A minibinder for a Burkholderiaceae tail assembly chaperone

The starting design is a 78-residue helical minibinder that lays its first two helices against a tail assembly chaperone from Burkholderiaceae, across a surface made of both strand and helix. All the structures and outcomes here come from computation, and none from measurement.

Target sequence: MAYRVAKKPTFTIKVVVVEPGDADSGEVETSEFTGRFKRVSDDELVEIRTSGRSDKDIMREMLVGWADLTDENGAQLPFSEQFRDTLLSIPHALRGVAYAFMAGASGAGLKN

Starting design: MTAEERRVVKILSVLFDAFVDNLRAGGSSREQVIGPVPLFMRFVADDPELQRLGDPARQERVLRELRASQRRRLAELH

In silico complex, binder last:
Amino acid sequence: MAYRVAKKPTFTIKVVVVEPGDADSGEVETSEFTGRFKRVSDDELVEIRTSGRSDKDIMREMLVGWADLTDENGAQLPFSEQFRDTLLSIPHALRGVAYAFMAGASGAGLKN
Amino acid sequence: MTAEERRVVKILSVLFDAFVDNLRAGGSSREQVIGPVPLFMRFVADDPELQRLGDPARQERVLRELRASQRRRLAELH
Repeated sequence: MAYRVAKKPTFTIKVVVVEPGDADSGEVETSEFTGRFKRVSDDELVEIRTSGRSDKDIMREMLVGWADLTDENGAQLPFSEQFRDTLLSIPHALRGVAYAFMAGASGAGLKN
Repeated sequence: MTAEERRVVKILSVLFDAFVDNLRAGGSSREQVIGPVPLFMRFVADDPELQRLGDPARQERVLRELRASQRRRLAELH
């Protein structure tokens, strides 16, 4: 370990989860929470895109916190690695998380 | 277009709107929002909802409608 250890910077971004609604209506159901992700460099983003790793594996590494996420009873669900893995096992949640990370990483590409 | 196809367009359009909203909330200019759109579309190409349509003609109809929706949303940004 280096003499001085700095925490990797993070960013927060709104995660939108989109689920099908009533099929006859054509409506979708949306919900949202705040996700906290590792901030990546341009080199890290290229590595991620070329790694062949699944979205689930990438998001397990990149999603490091959240706020305003509730359980089935409406209670706040605190971040934990176990709850993270449960969340990312849900296909529509994983999709929302991945798209949000991409937006944050692409917008932080303002720093490139 | 079938109801199933319209639903997929709606899902992807909502995701795109959220993508744009997130970039703008982070302070991105119009040009900074437009630049990442091709990366977003690479994710769309492999999206499970699009892939489940199966038939390439159905997928192309959805993608055409999605691109039209995106053009409208981006035009609002100036």

On the binder's first helix, I11, V14, L15 and A18 cover the target's strand residues V16 and V18. Binder F19 joins L39, F40 and F43 from the second helix against the target helix carrying Y99, M102 and A103. Further along the binder, D47 and E49 pair with target R95. Each step mutates the parent, meaning the best design so far.

The first step is F19W, in the first helix, and predicted binding is about the same. Tryptophan keeps the phenylalanine's contacts with target M102 and A103 and also reaches Y99. The extra reach brings no clear benefit here, so the parent keeps F19.

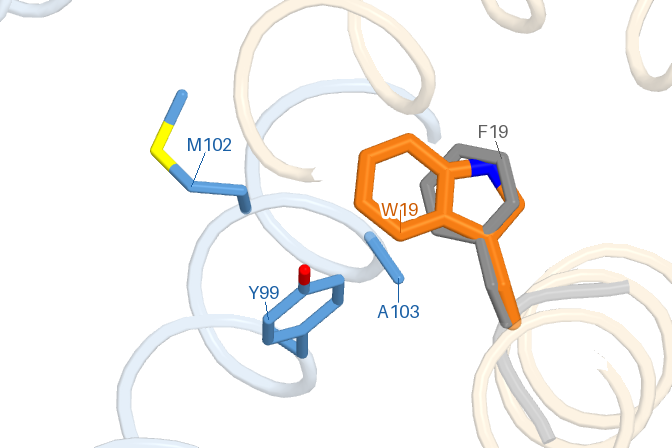
F19W beside target Y99, M102 and A103, with the old side chain in gray, the new one in orange and target residues in blue. In every panel, a dashed line is a polar contact in that particular model; a bond that most other predictions lack is treated as absent in the text.

D47A is expected to reduce affinity. From the loop after the binder's second helix, aspartate makes a salt bridge to target R95 and a hydrogen bond to Y99. Alanine can make neither and only grazes R95, which probably explains the loss. D47 stays.

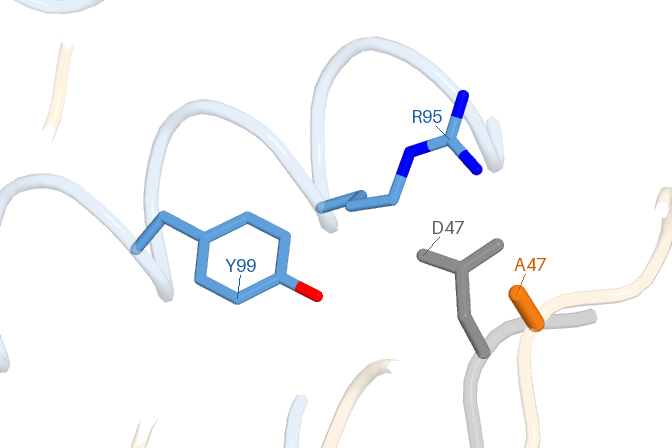
D47A with target R95 and Y99.

With F43M, the design is predicted to bind better. This second-helix position still rests against target Y99 and M102, and now touches A98 too. A flexible methionine may settle along the target helix more easily than a rigid ring. The variant becomes the parent.

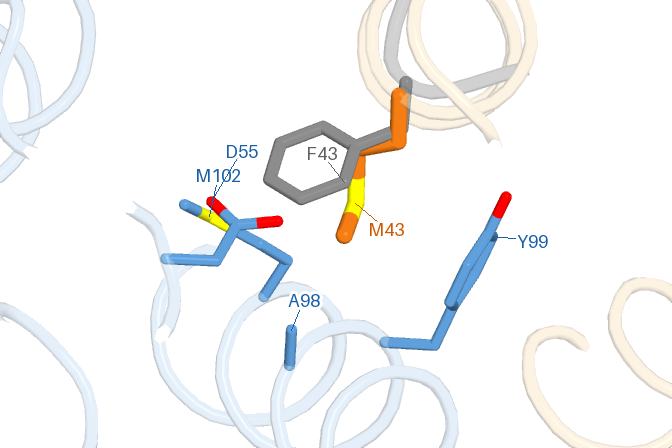
F43M with target D55, A98, Y99 and M102.

F19W, now made alongside M43, is expected to enhance affinity. As before, tryptophan adds target Y99 to M102 and A103, while this time binder L23 loses its contact with A103. Positions 19 and 43 share target partners, so the slimmer methionine may let the larger ring fit better, though the contacts alone do not show this. The parent now carries F19W/F43M.

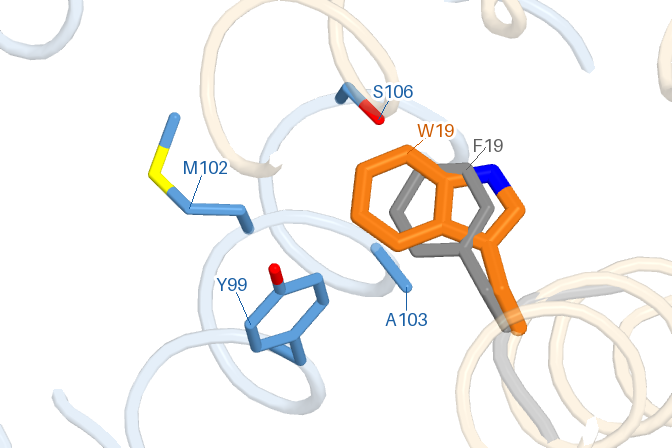
F19W with target Y99, M102, A103 and S106.

R42S leaves predicted binding essentially unchanged. The second-helix arginine lies near target R49, another positive charge, whereas serine has no lasting partner. Binder Q32 also slips off target L110. Removing an apparent repulsion yields no net gain, and R42 stays.

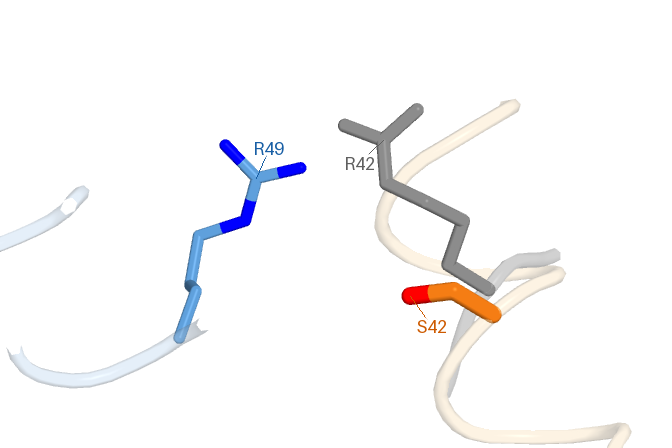
R42S with target R49.

Q32E is predicted to bind about as well as the parent. This second-helix position trades contact with target L110 for a salt bridge to K111. The two interactions may be of similar worth, and the mutation is not kept.

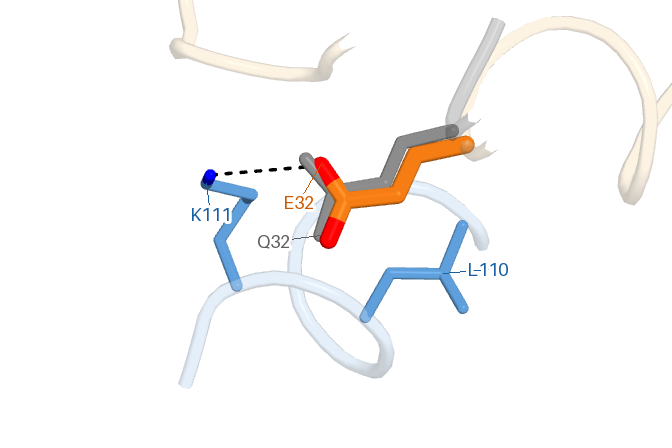
Q32E with target L110 and K111.

For Q70F, predicted binding is weaker. Neither side chain at this fourth-helix position makes persistent contact with the target. Binder Q32 loses target L110, but that also happens with R42S at no apparent cost, so the contacts do not explain the result. The parent keeps Q70.

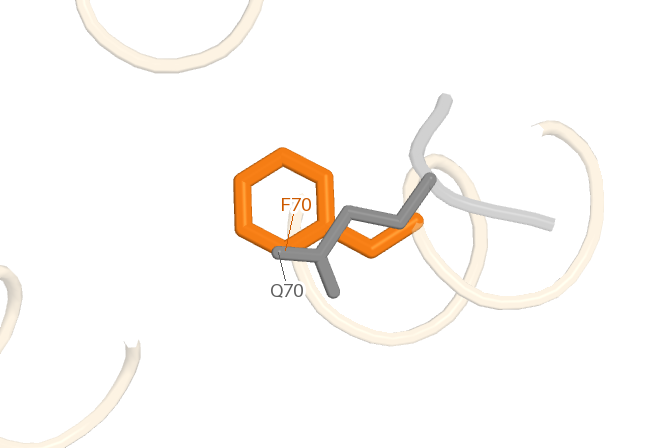
Q70F, with no target residue near enough to be drawn.

The L15W variant is expected to be a much weaker binder. Leucine in the first helix sits between target V18 on the strand and R95 and Y99 on the helix. Tryptophan keeps those partners, adds V17 and G96, and hydrogen bonds to the V16 backbone. Elsewhere, binder P48 meets target R95 and binder Q32 leaves target L110. The bulky ring probably strains a spot that leucine already fills, a reminder that more contacts need not mean a better fit. L15 stays.

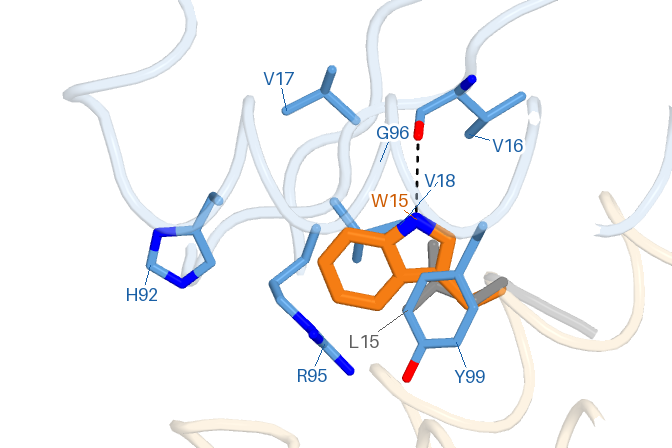
L15W with target V16, V17, V18, R95, G96 and Y99.

V14W is predicted to bind worse. The first-helix valine leans on target V18, and tryptophan extends to T30 as well. A large ring may be awkward to accommodate against these strands, so the added contact does not appear to pay. Valine is retained.

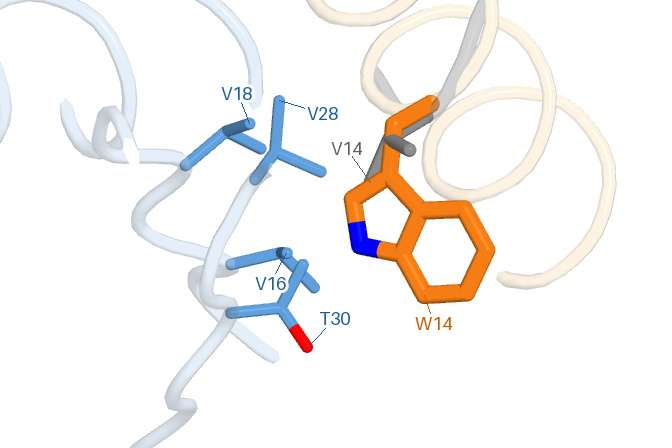
V14W with target V16, V18, V28 and T30.

I11F, one turn earlier in the same helix, is expected to reduce affinity. Isoleucine touches target V18, while phenylalanine spreads over V18, E19, P20 and V28, and binder Q32 loses target L110. The ring's bulk may disturb how the helix lies on the strand. The mutation is dropped.

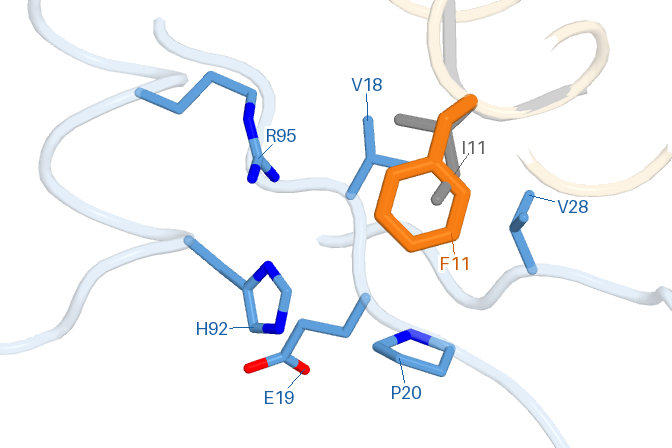
I11F with target V18, E19, P20 and V28.

K10A makes little difference to predicted binding. Alanine preserves this first-helix position's contact with target V28, which binder I11 now touches too. The lysine's charge and length seem dispensable, but the parent is unchanged.

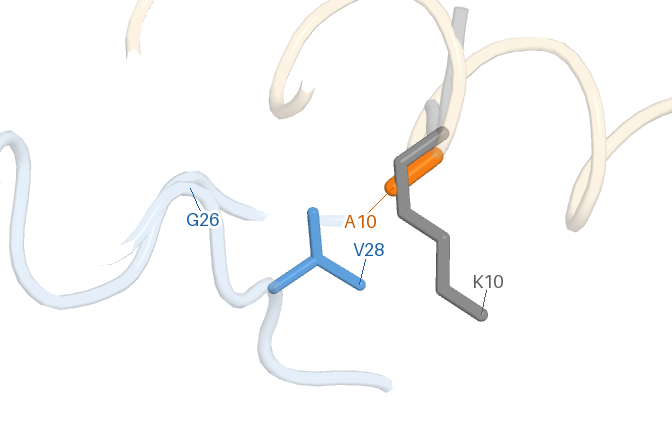
K10A with target G26 and V28.

With I11E, predicted binding is stronger. Glutamate still lies against target V18 and also reaches R95, forming a salt bridge. Binder E49 gives up its own bridge to R95, binder V14 gains target T30, and binder Q32 loses target L110. Compared with isoleucine and phenylalanine, a slender acidic side chain seems to suit this spot, offering carbon to the valine and charge to the arginine. I11E joins the parent.

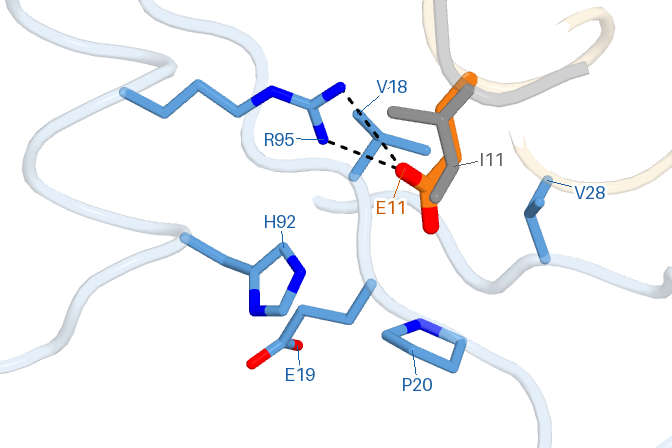
I11E with target V18, H92 and R95.

S28K is expected to leave affinity much as it is. Serine, in the loop after the binder's first helix, only brushes target A108 and G109. Lysine contacts target G107 and N112 and hydrogen bonds to the G107 backbone. This end of the target chain may be too mobile to reward new contacts, and S28 stays.

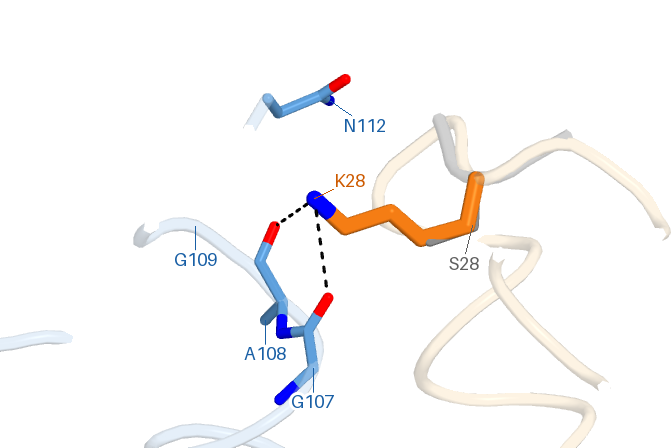
S28K with target G107, A108, G109 and N112.

For L23H, predicted binding holds level. The side chain, late in the first helix, shifts from target G107 to A108, and the backbone of binder N22 gains a hydrogen bond to that of target G109. This looks like an even exchange, and leucine is retained.

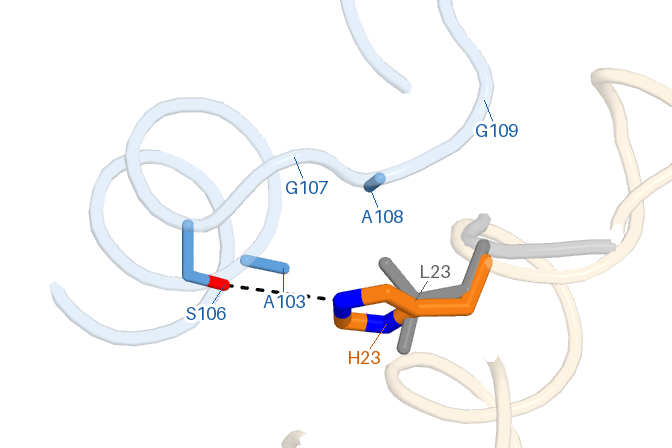
L23H with target G107, A108 and G109.

E49D is predicted to bind much like the parent. In the third helix, glutamate rests against target R95, whereas aspartate forms a salt bridge to it and both touches and hydrogen bonds to H92. However, binder D47 loses its hydrogen bond to target Y99, and binder V14 leaves target T30. The gains and losses may cancel, and E49 stays.

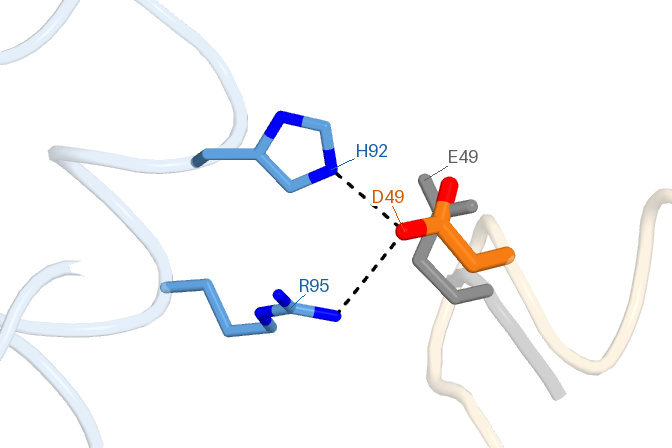
E49D with target H92 and R95.

G26R has no clear effect on predicted affinity. Glycine at the end of the first helix skims target G109. Arginine hydrogen bonds to the backbone of target T12 but comes close to target R39, whose like charge may offset the gain. The mutation is not carried forward.

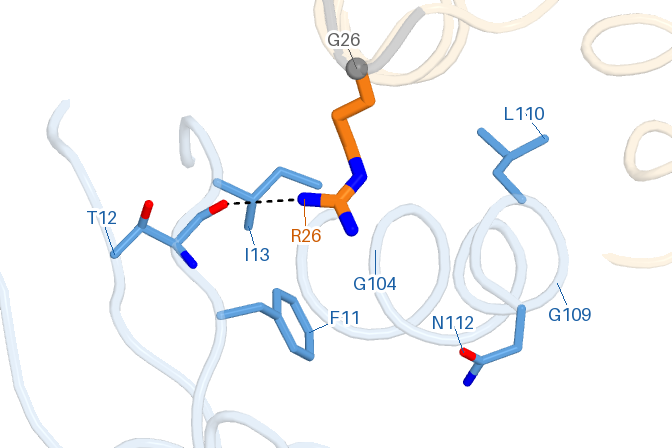
G26R with target F11, T12, I13 and G109.

The best design overall is I11E/F19W/F43M. It is predicted to bind far better than the start, and its interface is modelled with confidence.

Final design: MTAEERRVVKELSVLFDAWVDNLRAGGSSREQVIGPVPLFMRMVADDPELQRLGDPARQERVLRELRASQRRRLAELH

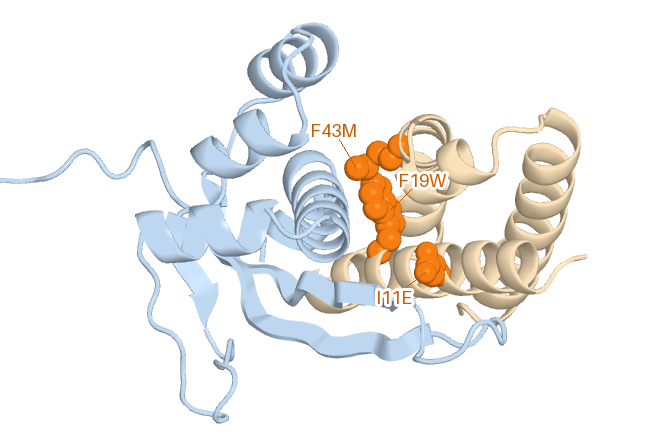
The whole final complex, with the target in pale blue, the binder in pale orange and the side chains of I11E/F19W/F43M as orange spheres.

For this target, the predictions favor a hydrophobic face over A98, Y99, M102 and A103. The binder supplies it with L39, F40, a flexible methionine at 43 and a tryptophan at 19, which helps only once that methionine is present. Along the target strand, they favor compact aliphatic side chains at binder positions 14 and 15, with A18 and N22 continuing the contact. Around target R95 they favor acids: a glutamate at binder position 11, and an aspartate at 47 that also hydrogen bonds to target Y99.

The predictions argue against large aromatic rings at binder positions 11, 14 and especially 15, and against trimming D47 to alanine. Phenylalanine at 70 is also disfavored, for unclear reasons. New polar contacts at the rim, including those to the target's C-terminal tail, add little, so predicted affinity appears to depend mostly on side chains of suitable size and charge around target V18, R95, Y99 and M102.